The binder covers a patch formed mainly by a short stretch near the N-terminus of a DUF2577 domain-containing protein from Bacillales. Here two strand segments and the loop between them present glutamates, a few hydrophobic side chains and exposed backbone. The binder is a helical minibinder of 66 residues that meets this surface with its first and third helices.

Target sequence: MNIFRETLTANLEEIVKINSYNTTILNVGPADIFVNFDETATVESLLIPPNMGRTFNFSDRLIKNVHVISDKETLVQIDGMR

Starting binder: QGPEEMSPAESLRYVQAQYRKAQREGLSPAEKRMVLAVLQVMIRRGRGEERREAQALEAKFRRKFV

Here is the predicted structure of the unmutated complex.
């Protein structure tokens, strides 16, 4: 099981390799995160607020990387289901 | 310009740029050593939250790329 669990550095994008059709992204907090898939994450990307997890399932697209950024330190956990 | 001659802002910009490069294409051993050297200066000169953040970034860099 490959789990990325790190505190984001403010304004430093993390690129997390998952190579999967499915990913779960958990924002432990305390700041908002912004996520994208195989593309740069910016504050205009999909927002996940603190204490929220989301699962993304792609039917016809293998996602190589999750991109994630925040304007403050925040703990995130990202995995890719096999 | 050596690590001791960089301002705090220059050091942070440099380390973050190298972190992004590491994720995209990797860093050479020499580049890794330079990033670590700059981080050590940032930690030595930093105070409070600045120092803590530099320490956290160094730890993460070592875990991912060293």
């Amino acid at each position: 099981m490959n789990i990325f669990r790190e505190t984001l550095t403010a304004n430093l994008e993390e690129i997390v390799k998952i190579n999967s059709y499915n990913t779960t992204i958990l924002n432990v907090g305390p700041a908002d995160i912004f996520v994208n898939f195989d593309e740069t994450a910016t504050v205009e990307s999909l927002l996940i607020p603190p204490n929220m997890g989301r699962t993304f399932n792609f039917s016809d697209r293998l996602i190589k990387n999750v991109h994630v950024i925040s304007d403050k330190e925040t703990l995130v956990q990202i995995d890719g289901m096999r | 310009q050596g690590p001791e001659e960089m301002s705090p802002a220059e050091s942070l910009r440099y380390v973050q740029a190298q972190y992004r490069k590491a994720q995209r294409e990797g860093l050479s051993p020499a580049e890794k050593r330079m990033v670590l050297a700059v981080l050590q200066v940032m930690i030595r000169r930093g105070r409070g939250e600045e120092r803590r953040e530099a320490q956290a970034l160094e730890a993460k860099f070592r875990r991912k790329f060293v």

All structures and changes in binding described here come from computation, not measurement. Each design adds mutations to the reference, which is the best design so far and initially the starting binder. Mutations always refer to the binder.

As long as R20K is included, the binder is predicted to underperform the reference. On helix 1, R20 packs against the target's L12 and hydrogen bonds to the backbone of its N11. Lysine keeps the charge and the packing but loses the hydrogen bond, while the binder's K60 stops packing against the target's E6 and E14. Arginine's longer reach and broader hydrogen-bonding head probably suit this position better.

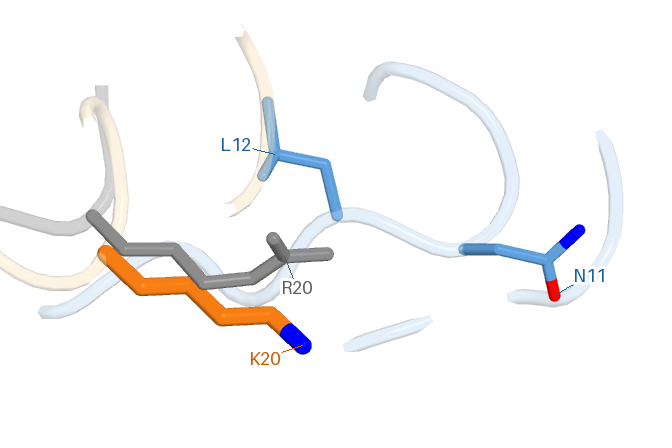
R20K beside the target's N11 and L12, with the old side chain in gray, the new one in orange and target residues in blue. Throughout, dashed lines are the polar contacts of just the one model drawn; only those that persist from model to model count as bonds in the text.

For predicted binding to the target, Q23R/E53K is very harmful. In the reference, Q23 on helix 1 hydrogen bonds to the backbone of the target's E13 and I15, and E53 on helix 3 sits near the like charge of the target's E73. Adding positive charge looks sensible on an acidic surface, yet the model can no longer place the binder reliably. Losing the backbone bonds is a plausible cause, although the two mutations cannot be separated.

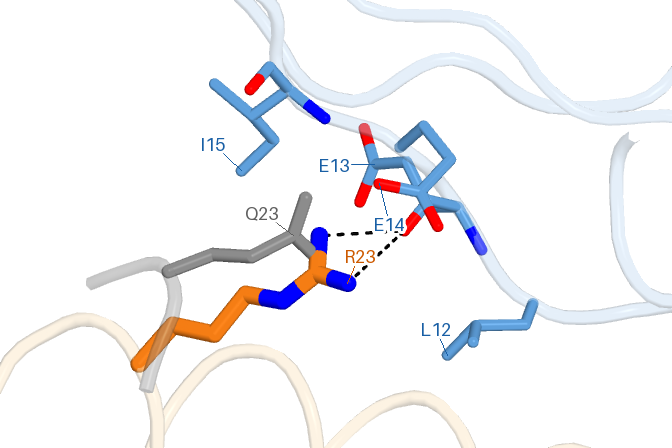
Q23R with the target's L12, E13, E14 and I15.

Y19R comes next, and the computed verdict is a binder likely far looser than the reference. Y19 on helix 1 lays its ring against the target's L12 and E14 and hydrogen bonds to that glutamate. Arginine could in principle pair with E14, but no dependable binding mode emerges. The combination of a flat packing surface and a well-placed hydroxyl appears hard to replace.

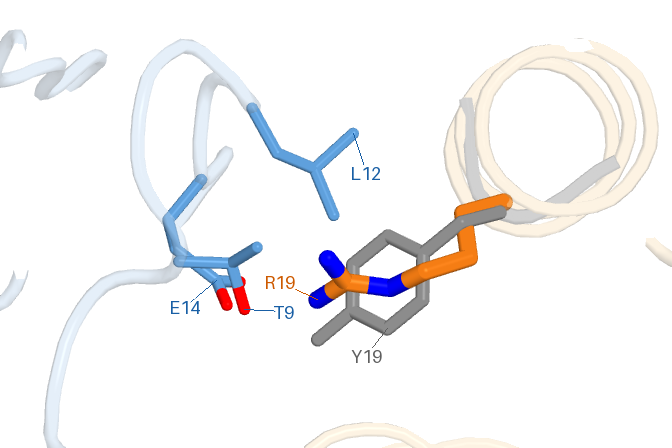
Y19R, overlaid on the reference pose, with the target's T9, L12 and E14.

It seems from the modelling that the Q40R/E53V variant binds more strongly than the reference. Position 40, on helix 2, has no lasting contact with the target as either residue. Valine at 53 removes a negative charge near the target's E73 and just brushes its T9, and the binder's E49 also ceases to crowd E73. Meanwhile the binder's R20 trades its earlier contacts for a salt bridge to the target's E13, and the binder's Q16 takes over the bond to the N11 backbone. Reduced repulsion is a reasonable explanation, but neither mutation is tested alone. Both enter the new reference.

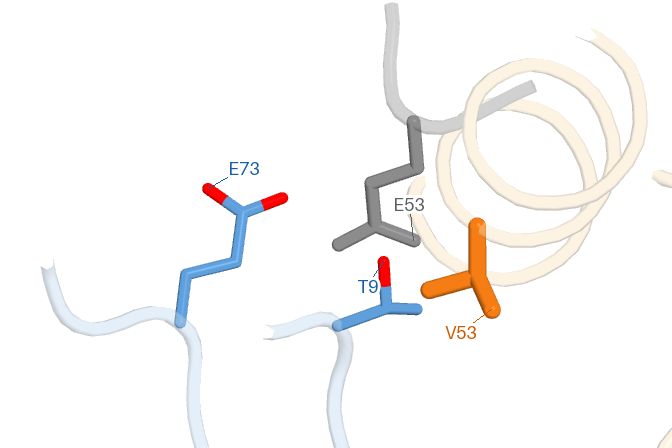
E53V with the target's T9 and E73.

The Q23K variant's predicted affinity sinks far below the reference. This time position 23 changes alone, and that is enough to leave the complex without a settled arrangement. Glutamine's amide can both donate and accept hydrogen bonds, which suits the exposed backbone of the target's E13 and I15. Lysine can only donate, and it presumably fits that backbone poorly despite the acidic surroundings.

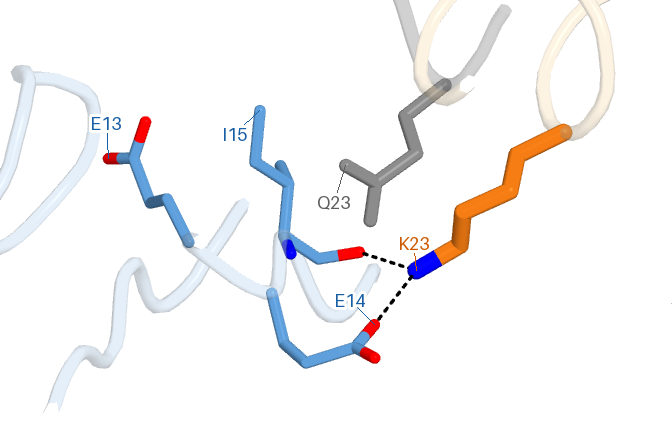
Q23K with the target's E13, E14 and I15.

If A17E/Y19W were made, predicted binding would be severely compromised. A17 on helix 1 has no regular target contact, whereas Y19 engages the target's L12 and E14. With both changed, the model finds no convincing way to dock the binder. Tryptophan is aromatic but bulkier, and it lacks tyrosine's hydroxyl, so it may not fit the same site. The added negative charge at 17 could also contribute.

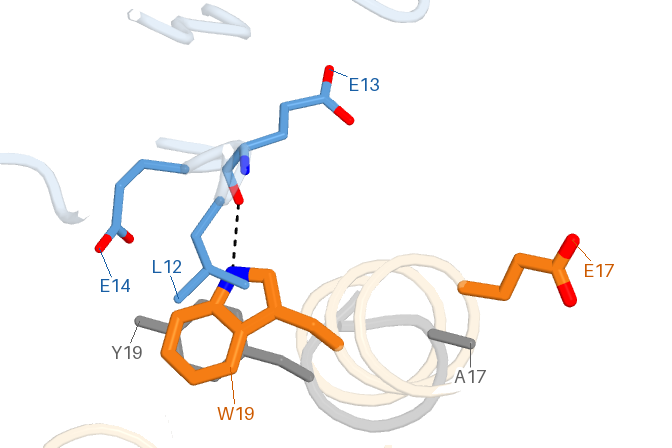
A17E/Y19W with the target's L12, E13 and E14.

With Q16T/R52Y included, the binder is expected to fall far short of the reference. Q16 on helix 1 bonds to the backbone of the target's N11 and packs on its L12, while the shorter threonine only grazes L12. On helix 3, tyrosine rests against the target's E73 in place of R52's salt bridge, and the binder's E49 again approaches that like charge. Two polar links are thus given up together, and the share of each in the loss is unknown.

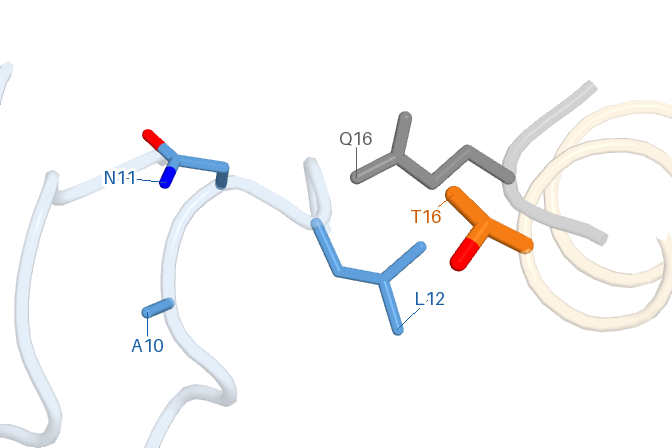
Q16T with the target's A10, N11 and L12.

The effect of K60F/R63M on computed binding is strongly unfavorable. K60 on helix 3 forms salt bridges with the target's E6 and E14, bonds to its T7 backbone and packs on its T9. Nearby, the binder's R63 also pairs with E6. Phenylalanine and methionine offer neither the charge nor comparable hydrogen bonding, and the binder's placement becomes uncertain. Stripping both positive charges from this acidic corner is the likely problem.

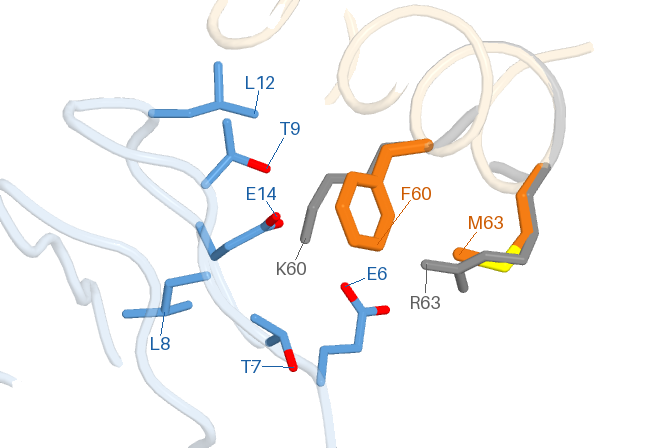
K60F/R63M, overlaid on the reference pose, with the target's E6, T7, T9 and E14.

For R24W/R63Q, the prediction is a looser binder than the reference. R24 on helix 1 packs against the target's I15, and tryptophan keeps that contact while extending to the target's H67. Glutamine at 63, however, gives up the salt bridge to the target's E6 and finds no stable substitute. The broader packing may fail to repay that loss, or tryptophan may itself be a poor fit.

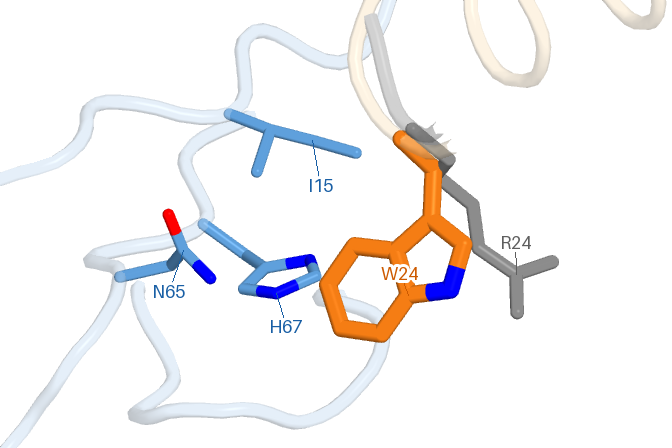
R24W with the target's I15, N65 and H67.

The R52Q/K60L variant appears in the model to bind far less strongly than the reference. These mutations remove R52's pairing with the target's E73 along with K60's bonds to the target's E6, E14 and T7. No trustworthy complex results. Leucine could mimic the hydrocarbon stem of lysine but not its charged tip, so the binder probably loses polar attachments at two places on helix 3.

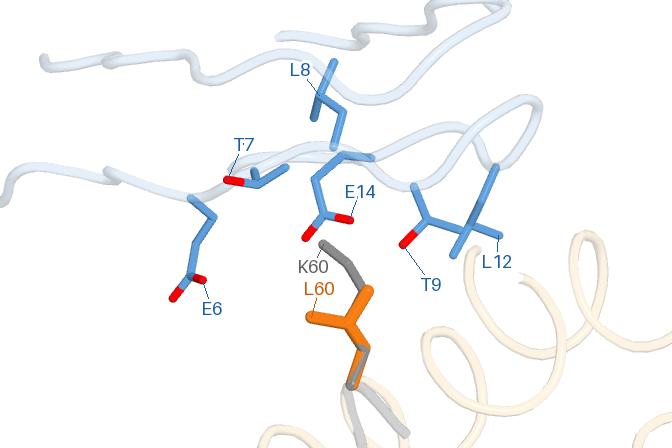
K60L, from R52Q/K60L, with the target's E6, T7, T9 and E14.

The R52D/K60L variant's computed affinity also drops far below the reference. Aspartate replaces the salt bridge to the target's E73 with potential repulsion, and again the binder has no well-defined position. Because this design and the previous one share K60L and both remove R52, they cannot tell us which position matters more.

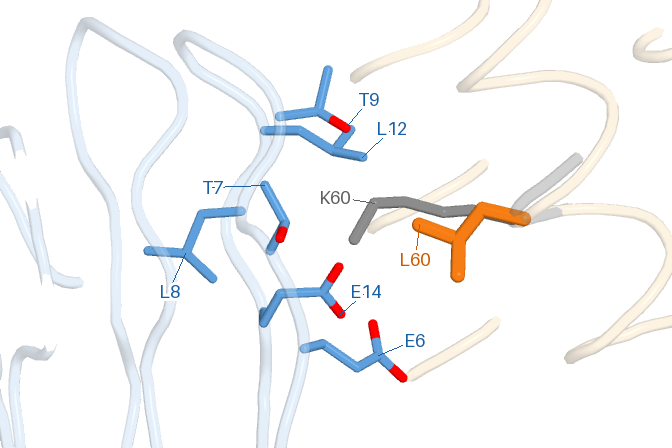
K60L, from R52D/K60L and overlaid on the reference pose, with the target's E6, T7, T9 and E14.

If Q23A were introduced, binding would be expected to suffer greatly. Alanine adds no charge or bulk and is comfortable in a helix, yet the model cannot settle on a complex. This suggests that the trouble with lysine and arginine is more than a matter of what they add. Glutamine's backbone bonds to the target's E13 and I15, and its packing on I15, seem valuable in themselves.

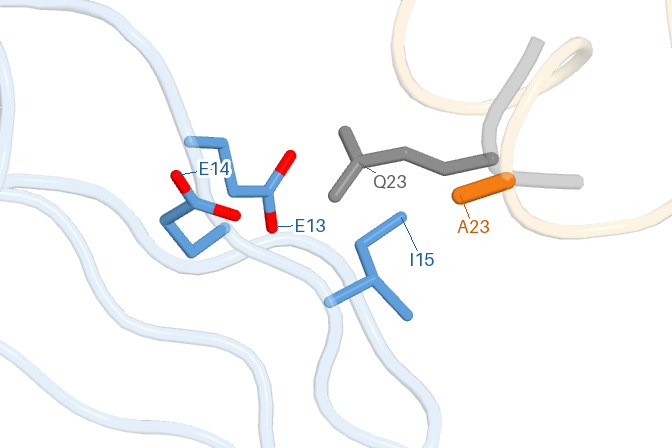
Q23A with the target's E13, E14 and I15.

As long as K60R is present, the binder is predicted to trail the reference by a wide margin. Arginine preserves the salt bridges to the target's E6 and E14 and packs on its L12, but loses the bond to the T7 backbone and the packing on T9. The binder's Q16, R24 and L57 also shed packing contacts. Charge alone is apparently insufficient here, and lysine's compact tip may fit where the wider guanidinium does not.

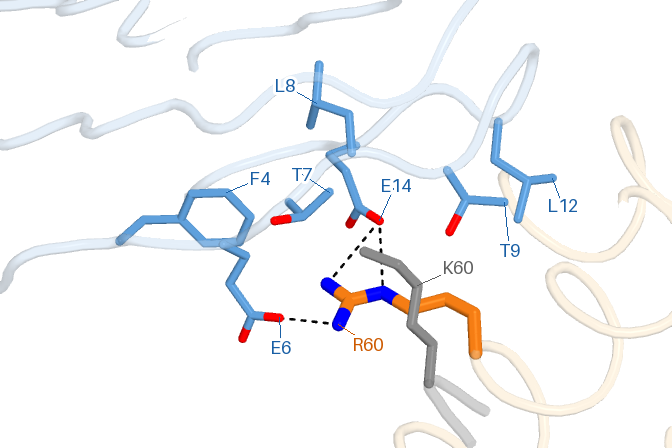
K60R with the target's E6, T7, T9, L12 and E14.

For modelled binding, L57D/K64Y is highly damaging. On helix 3, L57 packs against the target's T9 and L12, and K64 forms salt bridges with its E6 and E14. The variant has no credible docked structure. Aspartate brings a negative charge to a partly hydrophobic spot while tyrosine withdraws a positive one from the glutamates, and either could be responsible.

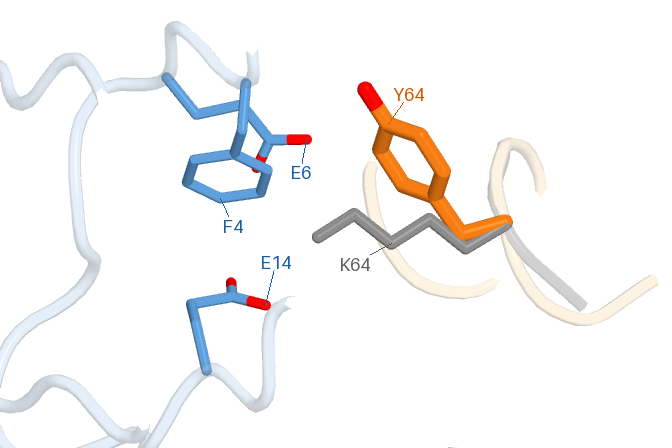
K64Y, overlaid on the reference pose, with the target's F4, E6 and E14.

With R24L, the calculation points to a tighter binder than the reference. Both residues pack on the target's I15, and the only other changes are lost packing by the binder's Q16 and L57, so the contacts do not explain the gain. Leucine may simply be a more natural partner for isoleucine than a flexible, charged side chain that forms no salt bridge here. R24L is carried into the reference.

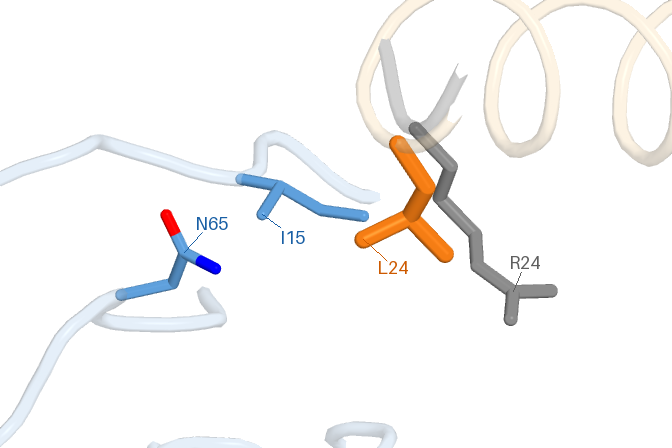
R24L with the target's I15 and N65.

The A56F variant seems, by prediction, to bind less strongly than the reference. A56 on helix 3 only skims the target's T9, whereas phenylalanine packs against its T7. The binder's E49, though, ends up close to the target's E73 once more. The large ring may shift the helix unfavorably, a reminder that added contact need not mean a better fit. Alanine stays.

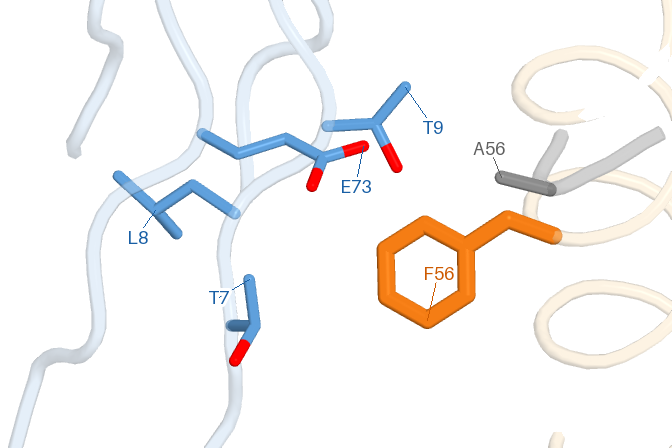
A56F with the target's T7, L8, T9 and E73.

The L57Q variant's predicted affinity rises above the reference. Glutamine retains leucine's packing on the target's L12 and adds a hydrogen bond to the backbone of its A10. Around it, the binder's V53 now packs on A10 and its K60 bonds to the target's T9. Closer engagement of this loop seems to outweigh the losses, which include the salt bridges from R52 to the target's E73 and from K60 to its E6. Unlike the aspartate tried earlier, glutamine is neutral and can donate a hydrogen bond. L57Q joins the reference.

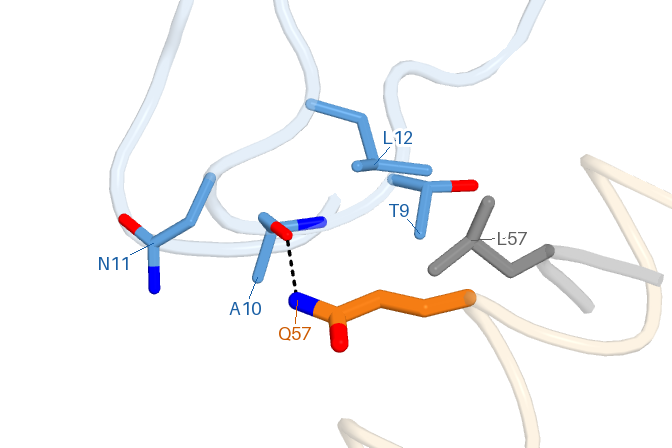
L57Q with the target's T9, A10, N11 and L12.

If Q23M/K60V were made, the model expects binding to be weakened. Methionine packs on the target's E14 and I15 but makes none of Q23's backbone bonds. Valine keeps only the packing on the target's T9, losing K60's hydrogen bonds, its contact with L12 and its salt bridge to E14. The complex remains defined and the penalty is milder than for earlier changes at these positions. Packing may partly compensate, though the reference has also changed since then.

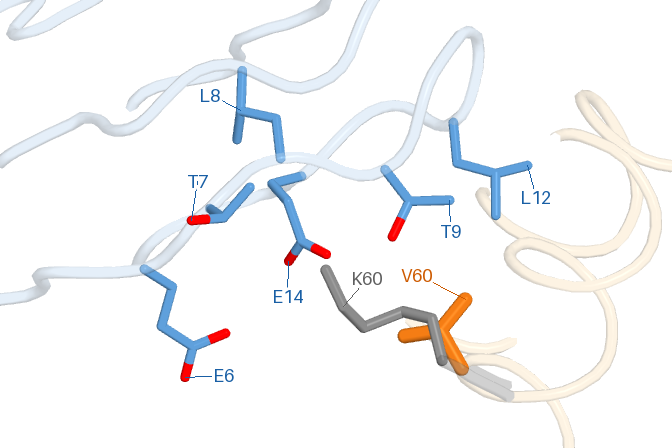
K60V with the target's E6, T7, T9, L12 and E14.

The best design overall carries R24L/Q40R/E53V/L57Q. It is predicted to bind far better than the starting binder, with a confidently modelled interface.

Final binder: QGPEEMSPAESLRYVQAQYRKAQLEGLSPAEKRMVLAVLRVMIRRGRGEERRVAQAQEAKFRRKFV

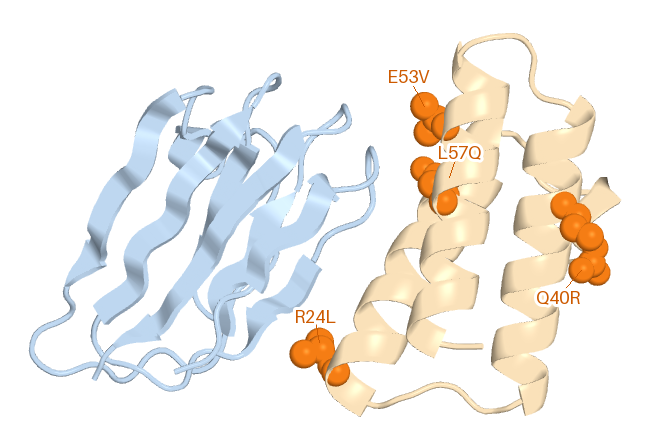
The final complex, with the target in pale blue, the binder in pale orange and side chains that differ from the start as orange spheres.

Against this target, the predictions favor a binder that hydrogen bonds to exposed backbone while packing around L12 and I15. On helix 1, they favor tyrosine at 19 against the target's L12 and E14, glutamine at 23 for the E13 and I15 backbone, arginine at 20 near E13, and leucine at 24 against I15. On helix 3, they favor glutamine at 57 for the target's A10 backbone and lysine at 60 to link its T7, T9 and E14. The binder's Q16, V53 and K64 also contribute contacts, although they are changed only in pairs.

The predictions argue against treating this acidic surface as an invitation to add positive charge anywhere, particularly at binder positions 19 and 23. They also discourage swapping lysine and arginine at 20 or 60, placing a bulky ring at 56 and, more tentatively, leaving binder acids near the target's E73. They favor keeping the well-placed polar side chains and refining the positions next to them.